Client: The target is a VOC domain-containing protein: MPFKPAGYTTVSPYLIVDGASRTIDFLTRVLGATELRRFPDGQGKLMHSEVRIGDTVVMIADGAEGWPPIPAHVHVYVEDVDATFKLALESGATAVQEPTKKDDPDKRGGIKDAGGTTWWIATKVE

The starting nanobody, numbered sequentially along its chain, is: QVQLVESGGGLVQAGGSLRLSCAASGYTGEIFIMGWYRQAPGKERELVAGINLSYGIAYYADSVKGRFTISRDNAKNTVYLQMNSLKPEDTAVYYCAATGREDSDNKYWGQGTQVTVSS

Co-folded model of the target and the binder:
């Protein structure tokens, strides 16, 4: 028997956020996420959810007592960092860093979503 | 198939306490989330408390926070709902529910147990 389900990466971020449904909507619009499942509490929060971004499953839940929202940083490669950054701002994120090319092969920017997660978005340009 | 059996309901005066139990049987290895729902006459069924069995994270409806506590005994595949400071508004049929991780659209339900809180 395989030790993990098919279609899951060995490591998955588990984001504990303020507004898991809103986070899923943002990721769907901005990063092309596909929702896999959600477990709502019936009062607008999610006890657990999973989305796929590219080849990676990201797990998302609303904070709860003893399980507070925790700011996370996640790095993601995208085809066009400039387009993705612009769409993120149009979708309610705030800018952390404008897309910038430095000494490494990546053009990278940073945005913070409404749920508290900072997404470092990059395109390999070299 | 998973079967859920609730127990512990009854009649209690306002301010009192009850403890509900829900025992899961059958093929229970896939259960990921268990919870308690309630339905008062003329109202829709609503989540009262839920618990993720893998991580132990509990979620509560705002109306019961601080008064109700969900807990688990994974060795017995059983969850409990400790209900304190009961109010007449808590009167309802309480249902246990279970949802598997891999079949998240398929929820199993118990038969329900009546809780009646008199003023």
């Amino acid at each position: 028997m395989p030790f993990k389900p098919a279609g899951y990466t060995t490591v998955s971020p588990y984001l504990i956020v303020d507004g898991a449904s809103r986070t899923i909507d943002f990721l769907t619009r901005v990063l092309g996420a596909t929702e896999l499942r959600r477990f709502p509490d019936g009062q607008g929060k999610l006890m657990h959810s999973e989305v796929r971004i590219g080849d990676t499953v990201v797990m998302i839940a609303d904070g709860a007592e003893g399980w507070p929202p925790i700011p996370a940083h996640v790095h993601v490669y995208v085809e066009d960092v400039d387009a993705t950054f612009k769409l993120a701002l149009e979708s309610g994120a705030t800018a952390v860093q404008e897309p910038t090319k430095k000494d490494d092969p990546d053009k990278r920017g940073g945005i913070k979503d409404a749920g508290g997660t900072t997404w470092w978005i990059a395109t390999k340009v070299e | 198939q998973v079967q859920l059996v609730e127990s512990g309901g009854g009649l209690v005066q306002a301010g009192g306490s009850l403890r509900l139990s829900c025992a899961a049987s059958g093929y229970t290895g896939e259960i990921f989330i268990m919870g308690w729902y309630r339905q008062a006459p003329g109202k829709e069924r609503e989540l009262v408390a839920g618990i993720n069995l893998s991580y132990g994270i509990a979620y509560y409806a705002d109306s019961v926070k601080g008064r109700f506590t969900i807990s688990r005994d994974n060795a017995k595949n059983t969850v409990y709902l400790q209900m304190n400071s009961l109010k007449p508004e808590d009167t309802a049929v309480y249902y246990c529910a279970a949802t598997g991780r891999e079949d998240s659209d398929n929820k199993y339900w118990g038969q329900g147990t009546q809780v009646t809180v008199s003023s």

Consultant: All structures and binding effects here are model predictions, so experiments might show something different.

Client: What does the first round, Tyr59Arg/Ser104Lys, do to the nanobody?

Consultant: It is expected to hurt badly. In the starting design, Tyr59 in CDR2 hydrogen-bonds to the backbone of target Met47 and Asp62 and packs against Met47 and Ala64, while Ser104 in CDR3 touches target Phe39. With both replaced by long, positive side chains, no reliable binding pose emerges, and either could be responsible.

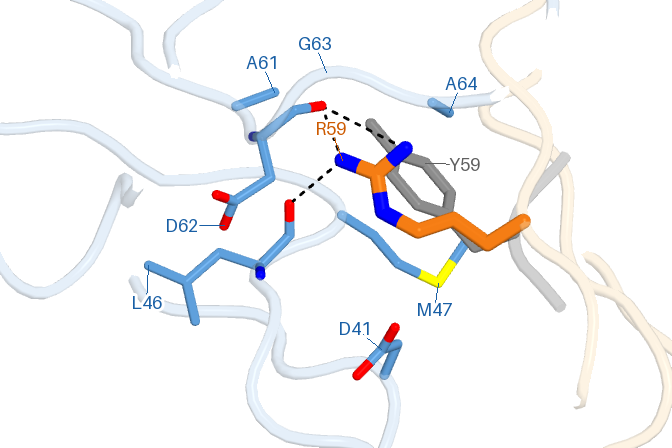
Tyr59Arg near target Met47, Asp62 and Ala64, with the old side chain gray, the new one orange and target residues blue. Throughout, dashed lines are the polar contacts of just the one model drawn; some don't hold up in repeat predictions, and the text doesn't count them.

Client: And Phe32Gly/Ser104Thr?

Consultant: This pair is predicted to be severely damaging. Phe32 in CDR1 rests against target Phe39 and His48, and the variant cannot be placed with confidence. Losing that ring is a plausible cause, though the threonine may contribute.

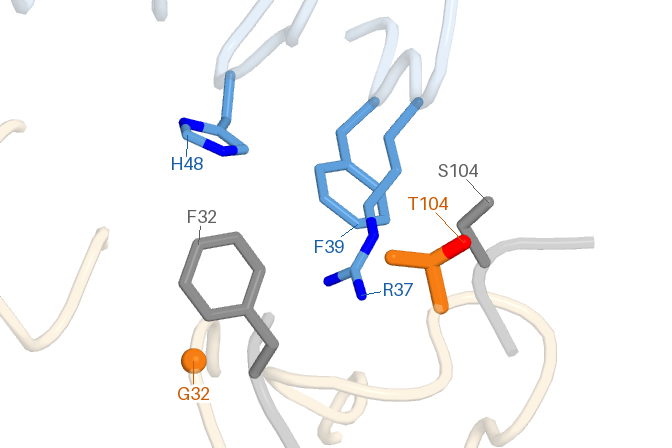
Phe32Gly/Ser104Thr beside target Arg37, Phe39 and His48.

Client: What about Ile57Glu/Tyr59Val in CDR2?

Consultant: It is predicted to be tolerated, with no real gain, so the starting design remains the current lead. Glu57 keeps isoleucine's contact with target Trp67 and adds Ala64. Val59 still touches target Met47 but loses tyrosine's hydrogen bonds and its Ala64 contact. Target Gln43 trades a hydrogen bond with the nanobody's Asp62 backbone for packing against its Leu47. Gains and losses may cancel.

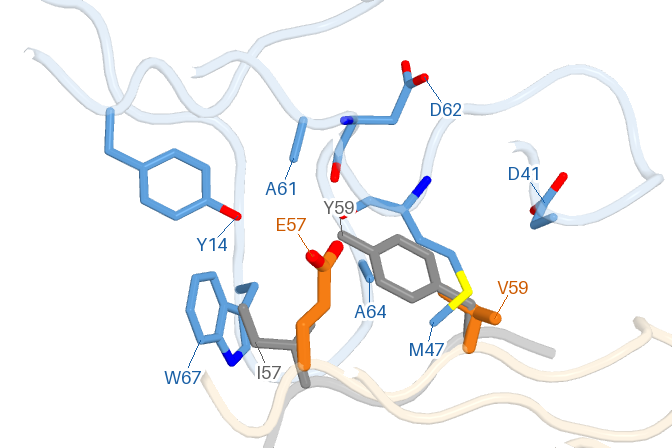
Ile57Glu/Tyr59Val with target Met47, Asp62, Ala64 and Trp67.

Client: How does Thr99Ile in CDR3 fare?

Consultant: That substitution is expected to hurt. Both side chains lie against target Phe39, so the contacts do not explain why.

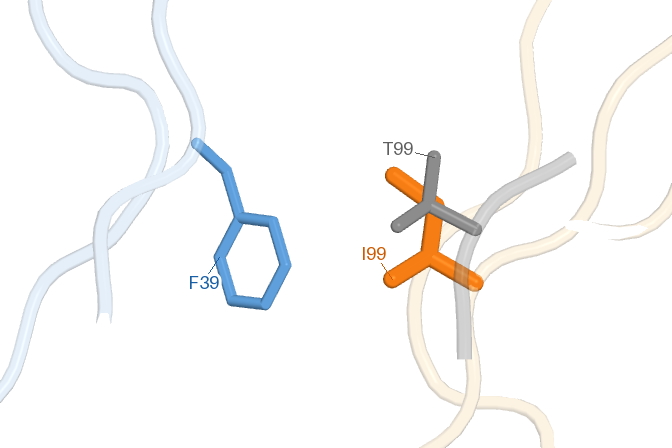
Thr99Ile next to target Phe39.

Client: What happens with Phe32Trp?

Consultant: It is predicted to be damaging. Phenylalanine's fit against target Phe39 and His48 gives way to an uncertain pose. Tryptophan is also aromatic, so its size or shape may be the problem.

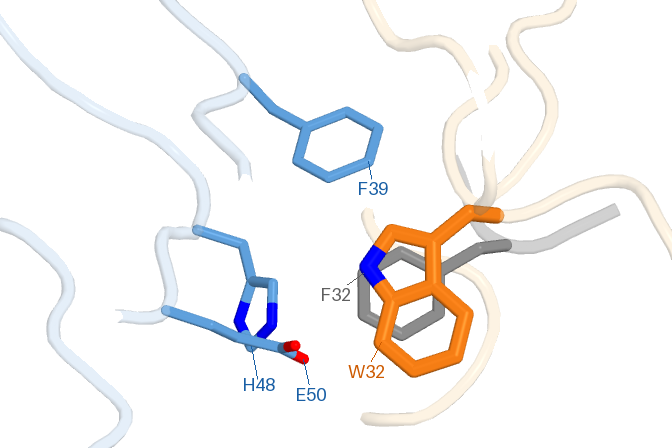
Phe32Trp near target Phe39, His48 and Glu50.

Client: And Asn52Asp/Ser104Val?

Consultant: Together they are expected to hurt a great deal. Asn52 in CDR2 only grazes target Tyr14, and Ser104 meets target Phe39. No dependable pose remains to show whether the new charge or the branched valine is at fault.

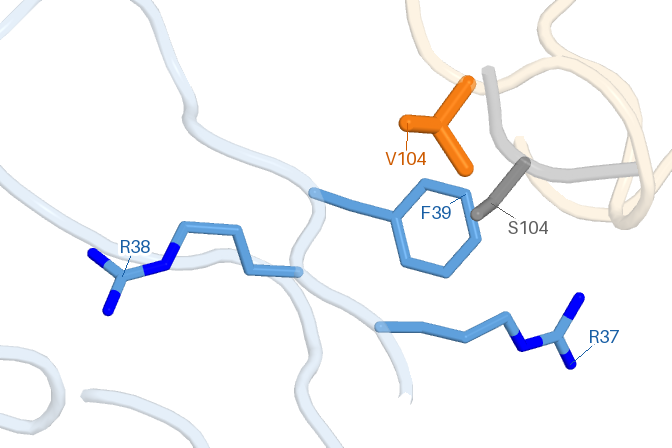
Ser104Val beside target Arg37, Arg38 and Phe39.

Client: What does Arg101Tyr do in CDR3?

Consultant: It is expected to help, and it becomes the current lead. Arg101 binds target Arg37 through a backbone hydrogen bond. Tyrosine keeps that bond, packs against target Arg37 and Glu50, and hydrogen-bonds to Glu50. A neutral ring with a hydroxyl probably suits this charged patch better than another positive charge beside Arg37. The gain comes even though the nanobody's Tyr59 and Asp62 lose their hydrogen bonds to target Met47 and Gln43, respectively.

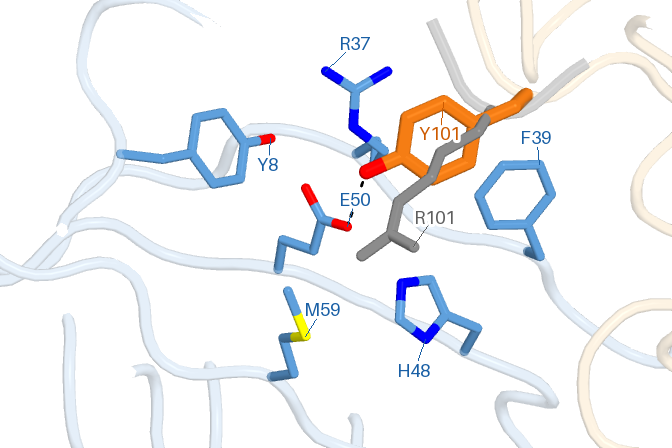
Arg101Tyr among target Tyr8, Arg37, Phe39 and Glu50.

Client: How about adding Ile57Val/Gly100Tyr?

Consultant: The pair is predicted to be advantageous, and both substitutions carry forward. Val57 touches target Trp67 as isoleucine does, and Tyr100, like glycine, only skims target Phe39. The new feature is a salt bridge between the nanobody's Glu102 and target Arg37. CDR3 may settle differently, but neither substitution can be credited alone.

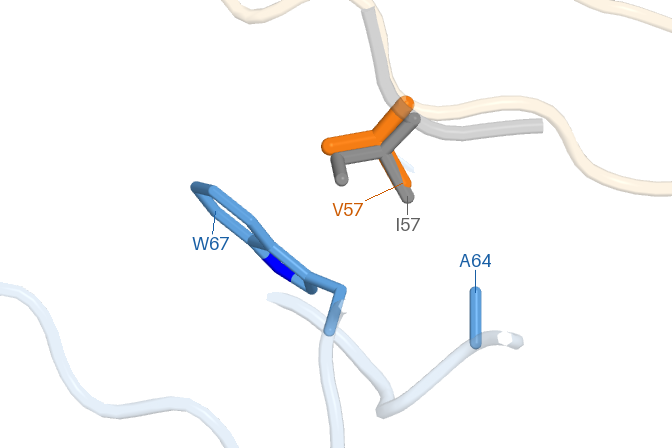
Ile57Val beside target Ala64 and Trp67.

Client: What is the outlook for Tyr59Lys?

Consultant: It is expected to hurt severely. In the current lead, Tyr59 lies against target Met47, Asp62 and Ala64 and hydrogen-bonds to the Asp62 backbone. Lysine keeps Met47 and Ala64 but leaves Asp62, bonding to the backbone of target Leu46 instead. A flexible, positive side chain seems a poor match for this partly hydrophobic surface.

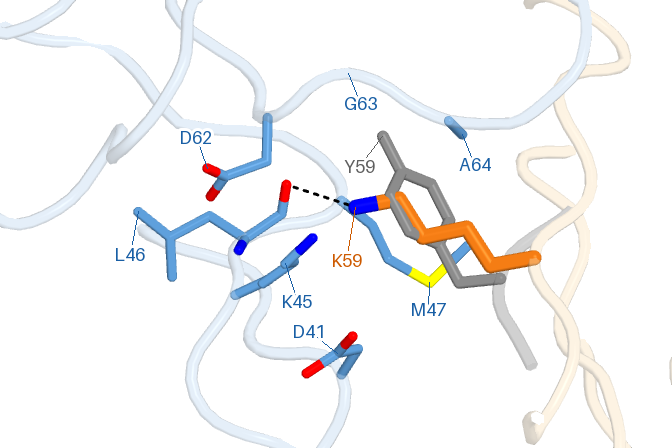
Tyr59Lys near target Leu46, Met47, Asp62 and Ala64.

Client: And Tyr55Arg, in CDR2?

Consultant: This one is predicted to be tolerated, making little difference, and is not kept. Tyr55 touches target Tyr14 and Trp67, while arginine retains only Tyr14. New hydrogen bonds may compensate, from the nanobody's Asn52 to the target Met47 backbone and from its Tyr60 backbone to target Gln43.

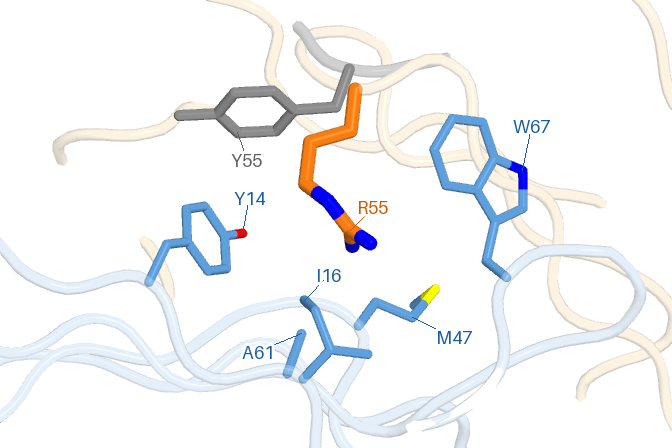
Tyr55Arg with target Tyr14, Met47 and Trp67.

Client: What comes of Tyr101Leu/Ser104Pro?

Consultant: That combination is predicted to be damaging. In the current lead, Tyr101 hydrogen-bonds to target Tyr8 and Glu50 and packs against Arg37, Phe39 and Glu50. Leucine keeps the backbone bond to Arg37 and the packing on Arg37 and Phe39, but loses Tyr8 and Glu50. Proline touches target Phe39 as serine does, so suspicion falls on the leucine.

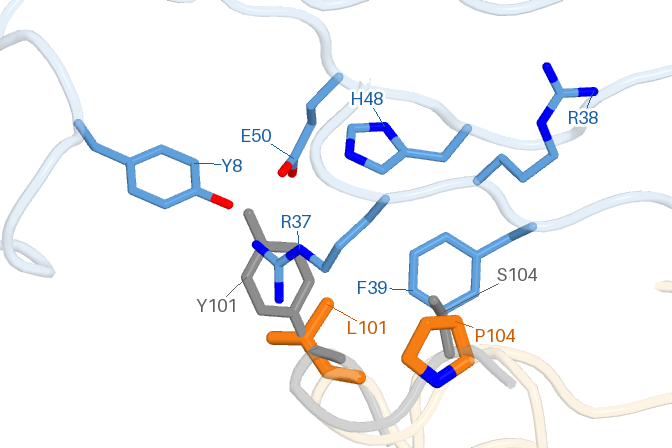
Tyr101Leu/Ser104Pro near target Tyr8, Arg37, Phe39 and Glu50.

Client: And Phe32Leu/Tyr101Glu?

Consultant: Expect it to hurt badly. It removes the ring against target Phe39 and His48 along with the one bridging target Tyr8 and Glu50, and no trustworthy pose results. Glutamate might also repel Glu50, though the two effects cannot be separated.

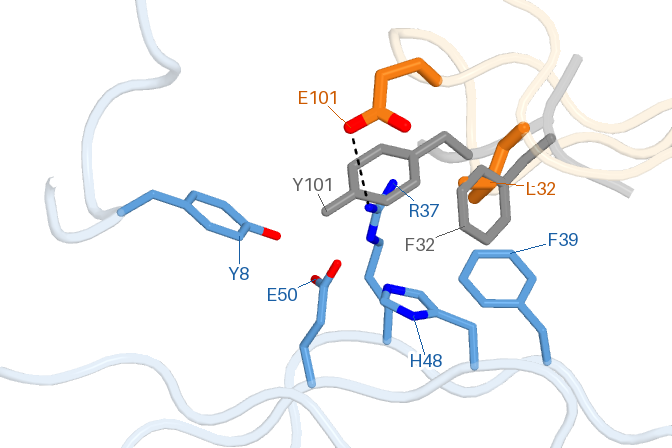
Phe32Leu/Tyr101Glu among target Tyr8, Arg37, Phe39, His48 and Glu50.

Client: What about Phe32Ile/Tyr55Phe?

Consultant: The pair is predicted to be highly damaging. Phe55 preserves tyrosine's contacts with target Tyr14 and Trp67, whereas Ile32 keeps target Phe39 but loses His48. The nanobody's Asn52 gains a hydrogen bond to the target Met47 backbone, but its Tyr101 leaves Phe39 and its Glu102 salt bridge disappears. Isoleucine looks the likelier cause, though it is not isolated.

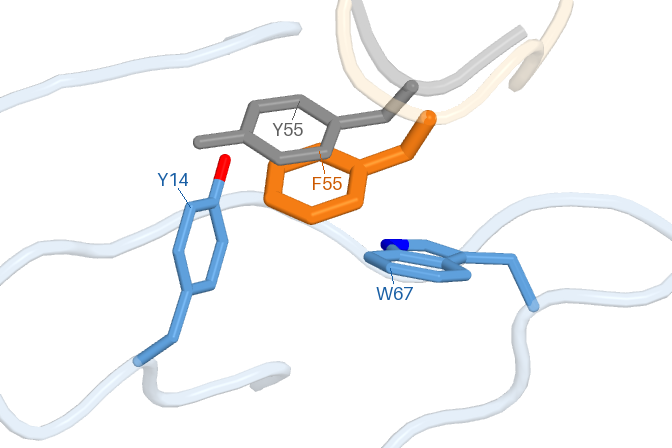
Tyr55Phe beside target Tyr14 and Trp67.

Client: How does Tyr59Gly do?

Consultant: It is expected to hurt greatly. Glycine has no side chain to cover target Met47, Asp62 and Ala64, and the pose becomes uncertain. Since valine is tolerated alongside Glu57 in an earlier round, some hydrophobic bulk may matter more here than the ring itself.

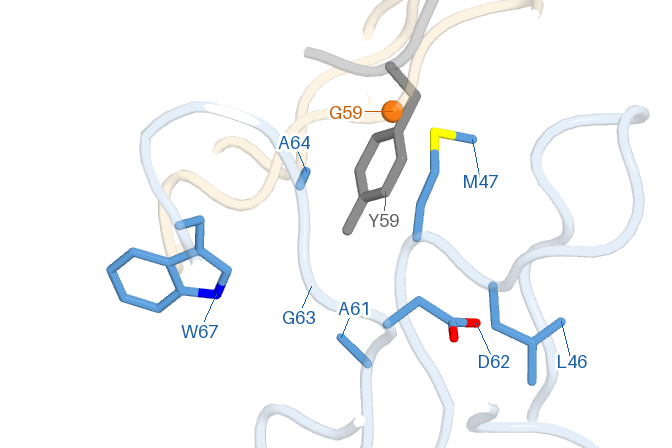
Tyr59Gly near target Met47, Asp62 and Ala64.

Client: And Tyr101Ile?

Consultant: This substitution is predicted to be very damaging. Isoleucine holds on to target Arg37 through packing and the backbone bond, but loses Tyr8, Phe39 and Glu50. Short and without a hydroxyl, it apparently cannot span the patch.

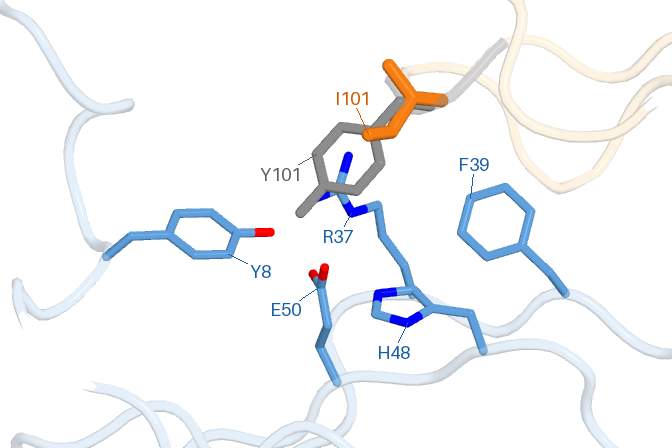
Tyr101Ile with target Tyr8, Arg37, Phe39 and Glu50.

Client: What does Tyr101Leu do by itself?

Consultant: It is expected to hurt, though less than isoleucine, perhaps because leucine reaches target Phe39 as well as Arg37. Tyrosine's hydrogen bonds to target Tyr8 and Glu50 are again missing. Leucine alone is thus enough to account for the predicted setback with Tyr101Leu/Ser104Pro.

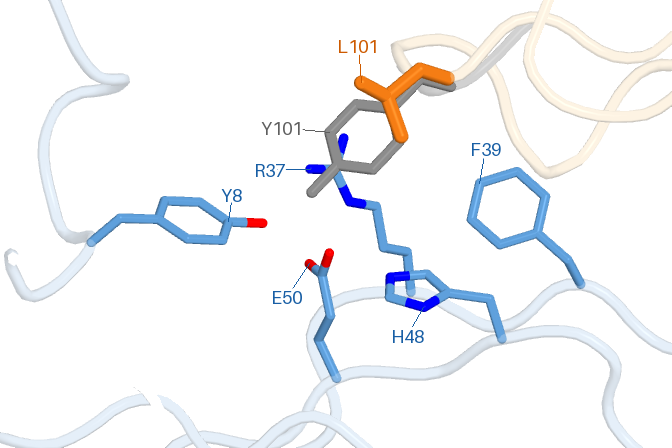
Tyr101Leu with target Tyr8, Arg37, Phe39 and Glu50.

Client: And Asn52Leu/Ser104Pro?

Consultant: This pair is predicted to be advantageous and becomes the current lead. Asn52 only brushes target Tyr14, Met47 and His48, whereas leucine packs against Met47 and Trp67. Pro104 keeps serine's contact with target Phe39. The nanobody's Val57 also reaches target Gly66, its Tyr59 hydrogen-bonds to target Trp67, and its Tyr60 backbone bonds to target Gln43. Leucine filling a hydrophobic gap is a reasonable explanation, but proline may share the credit.

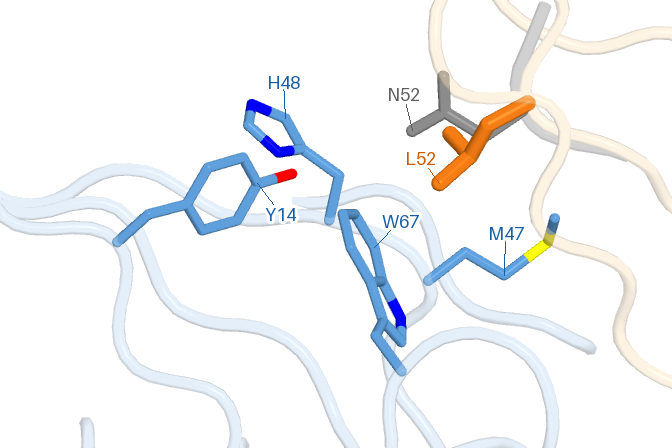
Asn52Leu among target Tyr14, Met47, His48 and Trp67.

Client: Which design comes out best overall?

Consultant: The one carrying Asn52Leu/Ile57Val/Gly100Tyr/Arg101Tyr/Ser104Pro. It is predicted to bind far better than the starting nanobody, with a confidently modelled interface.

Its sequence is: QVQLVESGGGLVQAGGSLRLSCAASGYTGEIFIMGWYRQAPGKERELVAGILLSYGVAYYADSVKGRFTISRDNAKNTVYLQMNSLKPEDTAVYYCAATYYEDPDNKYWGQGTQVTVSS

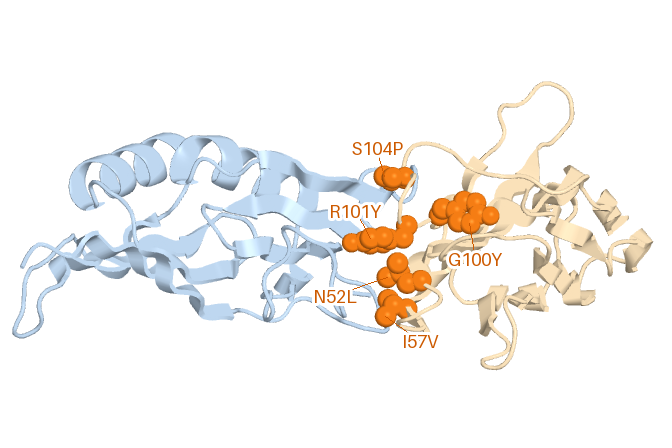
The final complex, with the target pale blue, the nanobody pale orange and side chains that differ from the start as orange spheres.

Client: So what does this target want from a binder?

Consultant: The predictions favor covering two patches. In the first, target Phe39 is surrounded by the binder's Phe32, Ile33, Thr99, Tyr101 and Pro104. Position 101 does best with tyrosine, whose ring packs while its hydroxyl can reach target Tyr8 and Glu50, and neighboring Glu102 pairs with target Arg37. Position 32 favors phenylalanine, which also meets target His48.

In the second patch, target Met47 and Trp67 appear to suit hydrophobic side chains from CDR2, namely Leu52, Val57 and Tyr59, the last also supplying hydrogen bonds. Binder positions 55 and 57 seem more forgiving.

The predictions argue against tryptophan at binder position 32, lysine or glycine at 59, isoleucine at 99, and leucine or isoleucine at 101. Smaller residues at 32, and lysine, threonine or valine at 104, also call for caution, although they appear only in paired substitutions.